Mutating a minibinder against a bacterial multidrug transporter

The target is a bacterial multidrug transporter, possibly just one domain of it.

Target sequence: MANLLVHIHSGPELKNKLTLGLLVAKTGVAEGHSVKLFLAADAVHALDCRAEGDIVGQGTGDAHLHLQALSAANVQIMVSGMSAKARGYDDSLLAGYNASFAMPDTLIALALDADTVLCY

Starting binder: MSEFDNYDELMAPVELAAILYTVDGKKIINFGDDDEEIREMVRFYLSIFGPVESIEYRRRRRRRKHS

Modelled complex:
């Protein structure tokens, strides 16, 4: 068991990076690791894509399905509040997921607490 | 065992990784296709951890294919 931070800053335009980051987080949970997930920058757009098939990686799965699985596994999906606000989102972005807005001090604390940080 | 040591899998959609090894034994791995993206993220994590033990750069291994 390890403490993992998965930090994703790639948006849907970089769908393969985004979906791989989500898949890595999901895999870490399935393997029994302590996983924290932080979405920042353009990655916050992933929560606005609400349908299966909207963001599908090449061999790395569907972003919506990954996010649903992470929520169902009680992984709190932390979303940069600053990034979301800058992109015009409000609290409705979080609806349907186990998600909350967080500030940069949370990202720093998670990084300092992790054994491994994986950034996509 | 640990799939987080298998860089071939972890880098599948990207060309580059930069691995920061902190003095207290952490690994901070930034994946990207663009040198500037990588430098920006390395700069960010160096601002958190200060001087690190070492930085390793890896390029994705590819099979050569002519078309």
């Amino acid at each position: 068991m390890a403490n993992l931070l998965v930090h994703i800053h790639s948006g849907p335009e970089l769908k393969n990076k985004l979906t791989l980051g989500l898949l890595v987080a999901k895999t870490g949970v399935a393997e029994g690791h302590s996983v924290k997930l932080f979405l920042a920058a353009d990655a916050v757009h992933a929560l606005d894509c609400r349908a299966e098939g909207d963001i599908v990686g090449q061999g790395t799965g569907d972003a919506h399905l990954h996010l649903q699985a992470l929520s169902a596994a009680n992984v709190q999906i932390m979303v940069s509040g600053m990034s979301a606000k800058a992109r015009g989102y409000d609290d409705s972005l979080l609806a349907g997921y186990n998600a909350s807005f967080a500030m940069p001090d949370t990202l720093i604390a998670l990084a300092l607490d992790a054994d491994t940080v994986l950034c996509y | 065992m640990s799939e987080f040591d298998n860089y071939d899998e972890l880098m599948a959609p990207v060309e580059l990784a930069a691995i920061l090894y902190t003095v207290d034994g952490k690994k901070i791995i930034n994946f990207g296709d663009d040198d500037e993206e990588i430098r920006e993220m390395v700069r960010f994590y160096l601002s958190i951890f200060g001087p690190v033990e070492s930085i390793e750069y890896r390029r994705r291994r590819r099979r050569r294919k002519h078309s």

Every structure and outcome here is a computer prediction, and none is a laboratory measurement.

1. The first candidate combines p.Leu10Val and p.Met41Ser in the binder. Leu10, in the first helix, hydrogen-bonds through its backbone to target Tyr120, while Met41, in the second helix, rests against target His9. The pair is predicted to be harmless but no improvement, so the starting binder remains the parent sequence. Val10 keeps the hydrogen bond and adds contact with target Val24, whereas Ser41 only grazes His9 and Cys119. Either both changes matter little or they offset each other.

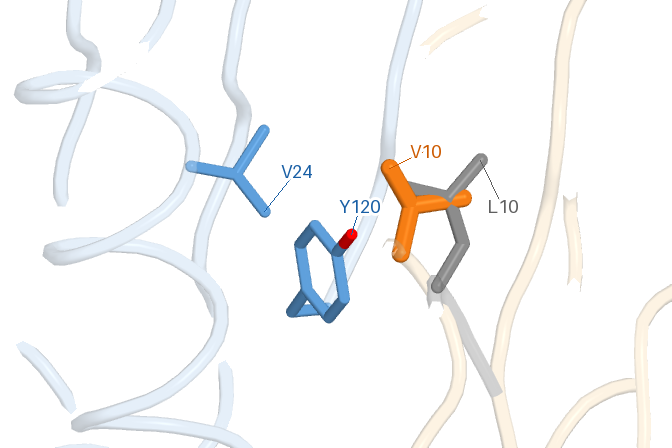
The p.Leu10Val site with target Val24 and Tyr120, showing the old side chain in gray, the new one in orange and target residues in blue. Only one of the repeated predictions is pictured each time, with dashes for its possible hydrogen bonds; the discussion ignores those that don't recur across predictions.

2. Next come p.Ala12Val and p.Phe49Ile. Ala12, in a loop, brushes target Leu20, and Phe49, in the second helix, lies against target Ala111 and Leu112. The candidate is about level with the parent sequence and is not kept. Val12 remains peripheral, and Ile49 retains only a faint contact with Leu112, which suggests that the aromatic ring is dispensable here.

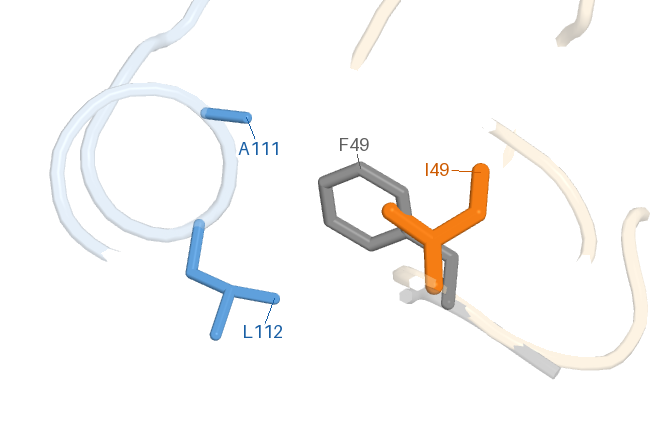
The p.Phe49Ile site with target Ala111 and Leu112.

3. Mutations p.Pro13Gly and p.Val14Ser alter the same binder loop. Pro13 sits against target Asn16 and Leu20, and Val14 against target Lys17. This candidate is expected to be a weaker binder and is dropped. Both new residues make only glancing contacts. Lost nonpolar surface or a looser loop could be responsible, but the two mutations cannot be separated.

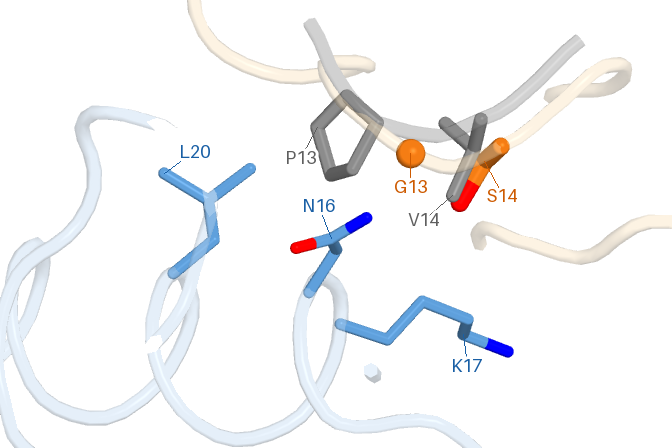
The p.Pro13Gly and p.Val14Ser sites with target Asn16, Lys17 and Leu20.

4. This candidate pairs p.Ala12Ile with p.Phe31Tyr. Ala12 hardly reaches target Leu20. Phe31, on the binder's second strand, nestles against target Leu118 and Tyr120, and its backbone hydrogen-bonds to target Lys17 and Cys119. The result is far inferior by the score. Ile12 has no stable contact, Tyr31 loses Leu118 and Lys17, and binder Leu10 loses its bond to Tyr120. The added hydroxyl may fit poorly in this largely nonpolar site, though Ile12 could contribute.

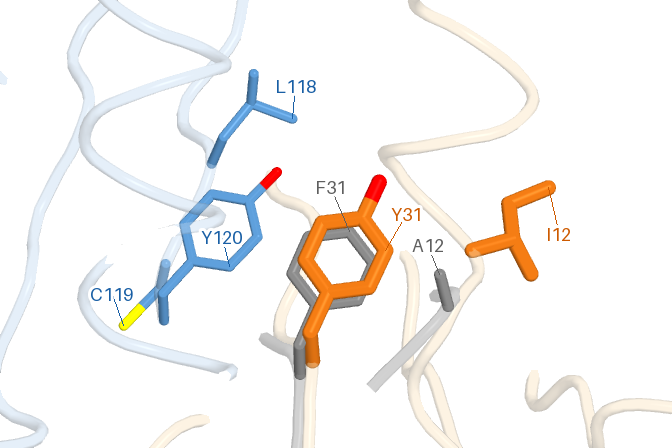
The p.Phe31Tyr and p.Ala12Ile sites with target Leu118, Cys119 and Tyr120.

5. Here the mutations are p.Glu3Arg and p.Asn30Phe. Glu3, in the binder's N-terminal loop, touches target Glu31 despite their like charges, and Asn30, on the second strand, touches target Cys119. Together they are predicted to be very harmful. Arg3 forms no salt bridge or other lasting contact, Phe30 still meets Cys119, and binder Ile48 loses target Leu112. The contacts do not readily explain so large a drop.

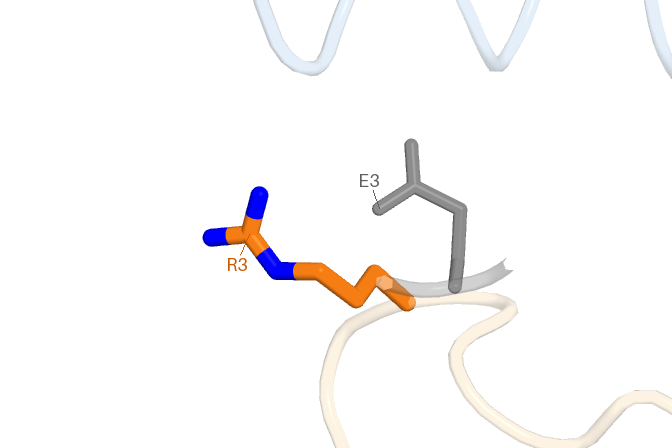
The p.Glu3Arg site, with the old binder laid onto the new pose and no target residue near enough to draw.

6. Now p.Pro13Phe accompanies p.Phe31Lys. Pro13 contacts target Asn16 and Leu20, while the Phe31 ring contacts target Leu118 and Tyr120. A much weaker binder is expected. The complex cannot be modelled reliably, so there are no new contacts to interpret. Burying a charge in place of the ring is a plausible cause, although the bulky loop substitution may also matter.

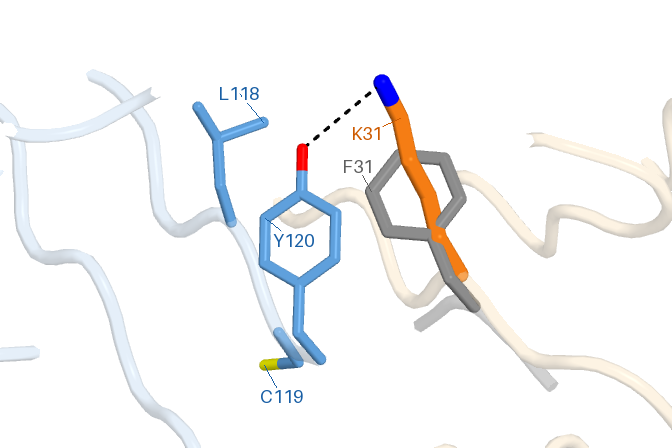
The p.Phe31Lys site with target Leu118, Cys119 and Tyr120.

7. Both p.Lys26Leu and p.Ile29Leu fall on the binder's second strand. Lys26 hydrogen-bonds to the backbone of target Leu112 and Ala114. Ile29 pairs its backbone with target Val117 and Cys119 and leans on Leu118. By the score, the candidate is far inferior, and its placement on the target is uncertain. Leucine cannot replace lysine's side-chain hydrogen bonds, and it favors strands less than isoleucine does, so either mutation might undermine the pairing.

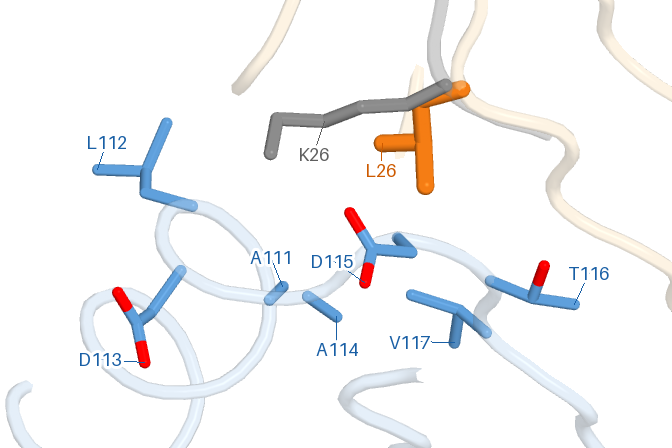
The p.Lys26Leu site with target residues Ala111 through Val117.

8. In the binder's second helix, p.Glu37Asp joins p.Tyr45Phe. Glu37 touches target His9 and forms a salt bridge with target Lys17. Tyr45 hydrogen-bonds to target His7 and also lies against Val117 and Cys119. These conservative mutations are predicted to be strongly harmful. Asp37 keeps the salt bridge and hydrogen-bonds to His9, while Phe45 keeps Val117 and Cys119 but loses His7. The missing hydroxyl is the more obvious suspect, although the shorter acid is not cleared.

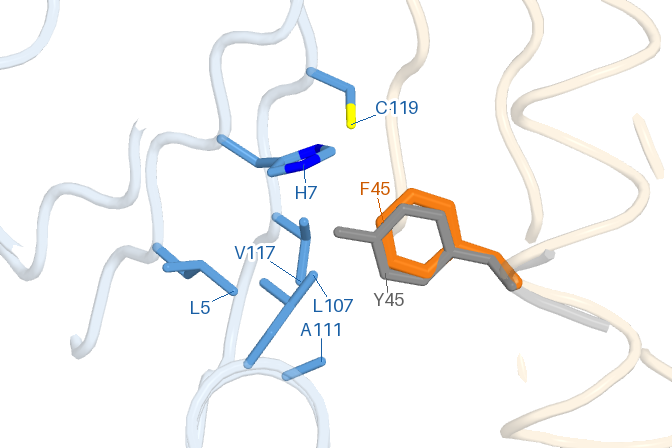
The p.Tyr45Phe site with target residues including His7, Val117 and Cys119.

9. This candidate carries p.Pro13Gly and p.Asp33Asn, both in loops. Pro13 rests on target Asn16 and Leu20, and Asp33 has no consistent target contact. It is expected to be a stronger binder and becomes the parent sequence. Gly13 makes no stable contact, Asn33 just reaches target Lys17, and binder Met41 gains target Cys119. These small shifts do not clearly explain the gain. Since p.Pro13Gly also occurs in candidate 3, p.Val14Ser now looks the likelier problem there.

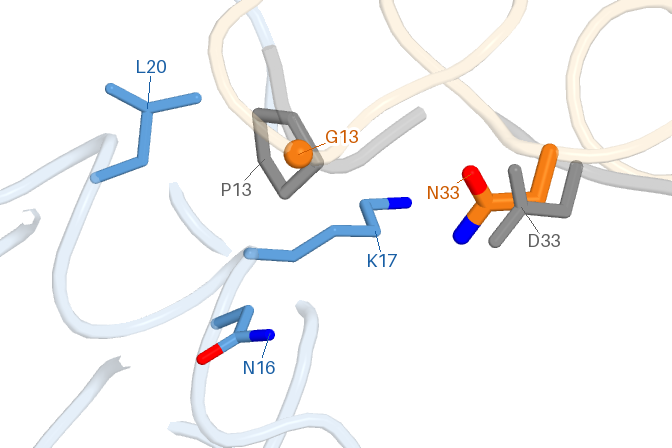
The p.Pro13Gly and p.Asp33Asn sites with target Asn16, Lys17 and Leu20.

10. On that background come p.Phe31Val and p.Phe49Leu. The Phe31 ring meets target Leu118 and Tyr120, and Phe49 meets target Ala111 and Leu112. Predicted binding is much weaker. Val31 preserves the backbone hydrogen bonds and the Tyr120 contact but no longer reaches Leu118, while Leu49 only skims Leu112. Because isoleucine is tolerated at position 49 in candidate 2, the smaller residue at 31 is probably the main cost.

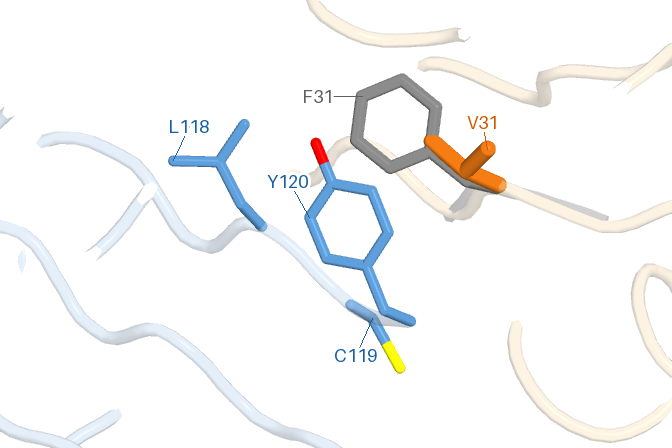
The p.Phe31Val site with target Leu118, Cys119 and Tyr120.

11. Mutations p.Ile28Val and p.Asn30Ile change the second strand, where Ile28 contacts target Val117 and Asn30 now only brushes target Cys119. The score is essentially unchanged, and neither mutation is kept. Both replacements make the same contacts as before, and binder Met41 gains target His7. Side chains that branch at the beta carbon suit strands, which may explain the tolerance.

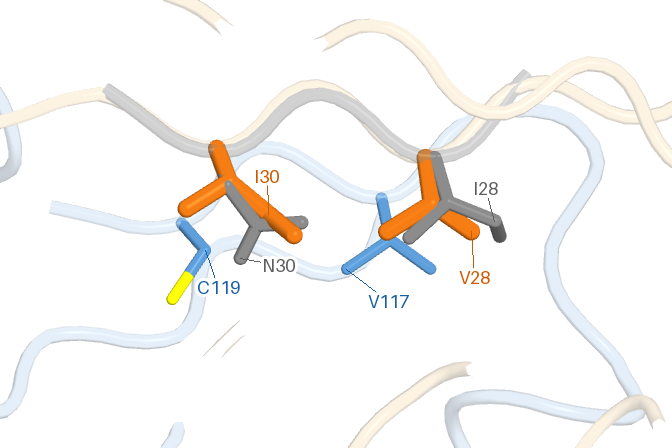
The p.Ile28Val and p.Asn30Ile sites with target Val117 and Cys119.

12. Here p.Phe31Val is combined with p.Met41Ser. Phe31 lies against target Leu118 and Tyr120, and Met41 against target His9 and Cys119. The combination is predicted to be harmful. Val31 again loses Leu118, although binder Leu10 picks it up, and Ser41 has only slight contact with its former partners. As p.Met41Ser is tolerated in candidate 1, this again suggests that position 31 needs its ring.

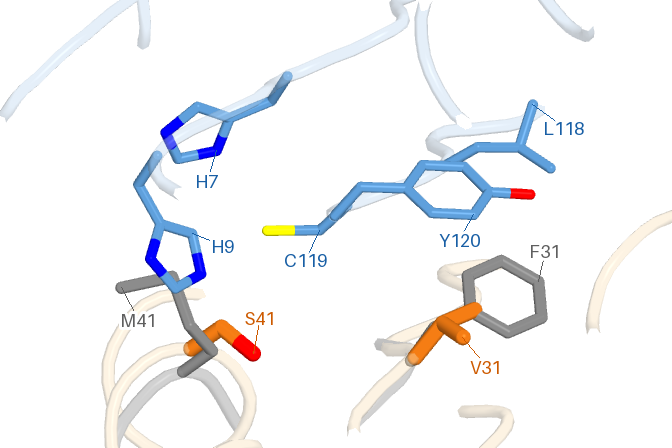
The p.Phe31Val and p.Met41Ser sites with target His7, His9, Leu118, Cys119 and Tyr120.

13. The next pair is p.Phe4Met and p.Tyr45Phe. Phe4, in the N-terminal loop, sits among target Leu4, Gly28, His33 and Leu118, while Tyr45 hydrogen-bonds to target His7 and touches Val117 and Cys119. This candidate is inferior by the score. Met4 retains only Leu4, Phe45 loses the His7 bond, and binder Ile48 loses target Leu112. Both the broad ring at 4 and the hydroxyl at 45 probably help, though their shares are unknown.

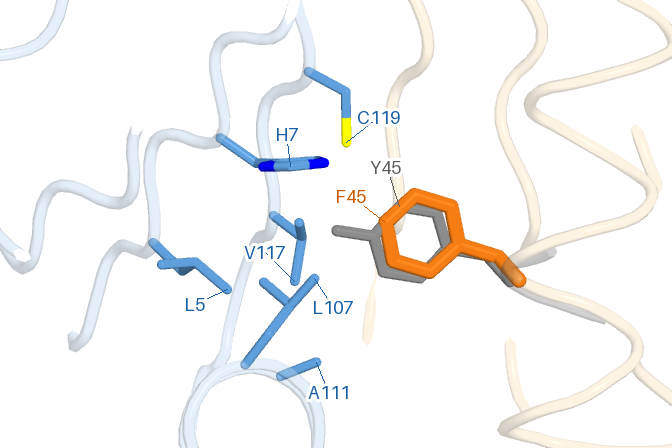
The p.Tyr45Phe site with target residues including His7, Val117 and Cys119.

14. This candidate has p.Ile28Leu and p.Glu37Tyr. Ile28 touches target Val117, and Glu37 makes the salt bridge with target Lys17. It is expected to be a far weaker binder. Leu28 still meets Val117, while Tyr37 trades the salt bridge for contact with target His9 and a hydrogen bond to the backbone of target Tyr120. Lost charge pairing may hurt, but Asp37 keeps that pairing in candidate 8, which also fares badly. Side-chain shape or the accompanying mutations could therefore matter too.

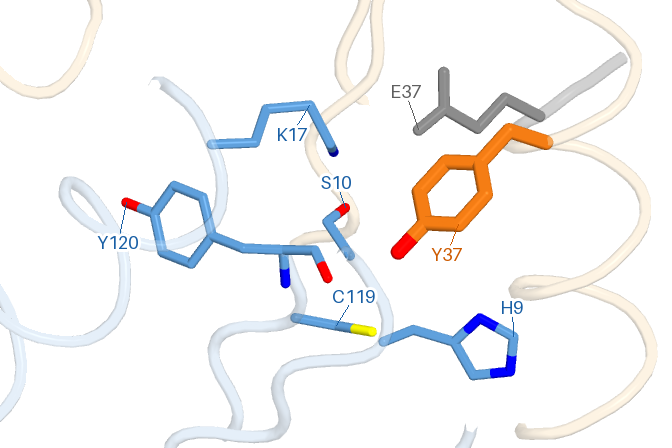
The p.Glu37Tyr site with target residues including His9, Lys17 and Tyr120.

15. Now p.Glu9Leu is tried with p.Ile28Val. Glu9, in the first helix, only grazes target Leu20, and Ile28 contacts target Val117. The pair is predicted to be helpful, and both enter the parent sequence. Leu9 settles against target Thr27, and Val28 keeps Val117. Binder Ser2 and the Glu3 backbone gain hydrogen bonds to target Glu31, and Glu3 also reaches Thr27. Given the neutral result of candidate 11, Leu9 is the likelier contributor, perhaps by seating the N-terminal segment against this target helix.

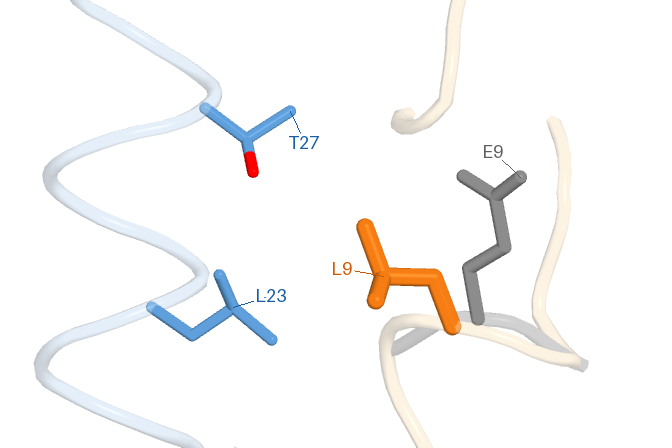
The p.Glu9Leu site with target Leu23 and Thr27.

16. Mutations p.Glu3Val and p.Leu10Arg alter that same segment. Glu3 contacts target Thr27 and Glu31, with a backbone hydrogen bond to the latter. Leu10 touches target Val24, and its backbone bonds to target Tyr120. The candidate is far inferior by the score and is discarded. Val3 makes only faint contacts, Arg10 has no stable ones, and binder Ser2 and Phe4 both lose Glu31. Valine is tolerated at 10, so a long, charged side chain may be what this nonpolar spot rejects, though Val3 may share the blame.

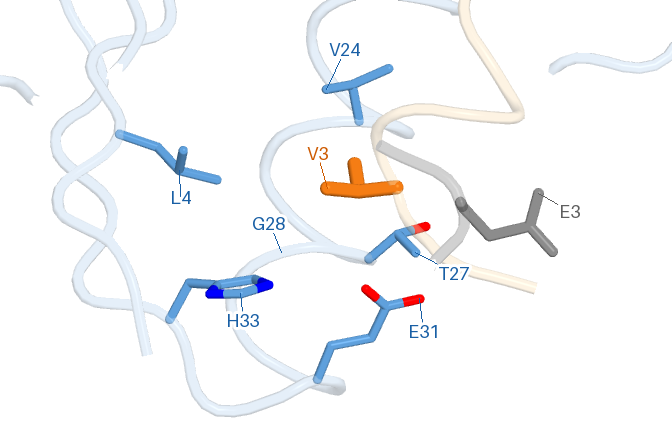
The p.Glu3Val site with target Leu4, Val24, Thr27, Gly28, Glu31 and His33.

The best design overall is candidate 15, which carries p.Glu9Leu, p.Pro13Gly, p.Ile28Val and p.Asp33Asn. It is expected to be a much stronger binder than the starting design, and its interface is modelled with confidence.

Final binder: MSEFDNYDLLMAGVELAAILYTVDGKKVINFGNDDEEIREMVRFYLSIFGPVESIEYRRRRRRRKHS

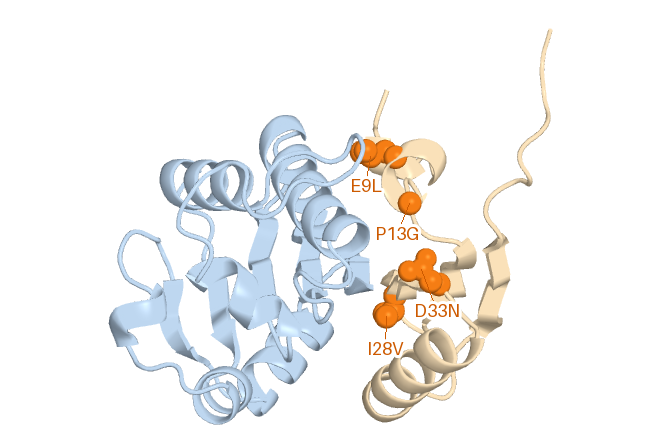
The final complex, with the target in pale blue, the binder in pale orange and side chains that differ from the start as orange spheres.

The predictions favor a binder strand that pairs, through positions 27, 29 and 31, with the backbone of target Asp115, Val117 and Cys119. Along it, they favor Lys26 bonding to the target backbone, isoleucine or valine at 28, Ile29, and especially phenylalanine at 31 against target Leu118 and Tyr120. Near the N-terminus, they favor an aromatic ring at 4 and nonpolar residues at 9 and 10, facing target Val24 and Thr27, with Ser2 and Glu3 bonding to target Glu31. In the second helix, they favor Glu37 near target Lys17 and the Tyr45 hydroxyl at target His7. Phe44 and Ile48 cover target Leu107, Ile108 and Leu112 but are untested, while positions 41 and 49 appear more forgiving.

Because every mutation comes paired with another, these assignments remain inferences. The predictions argue against replacing Phe31, Glu3 or Glu37, removing the Tyr45 hydroxyl, putting a charge at 10 or serine at 14, and swapping Lys26 and Ile29 together for leucine.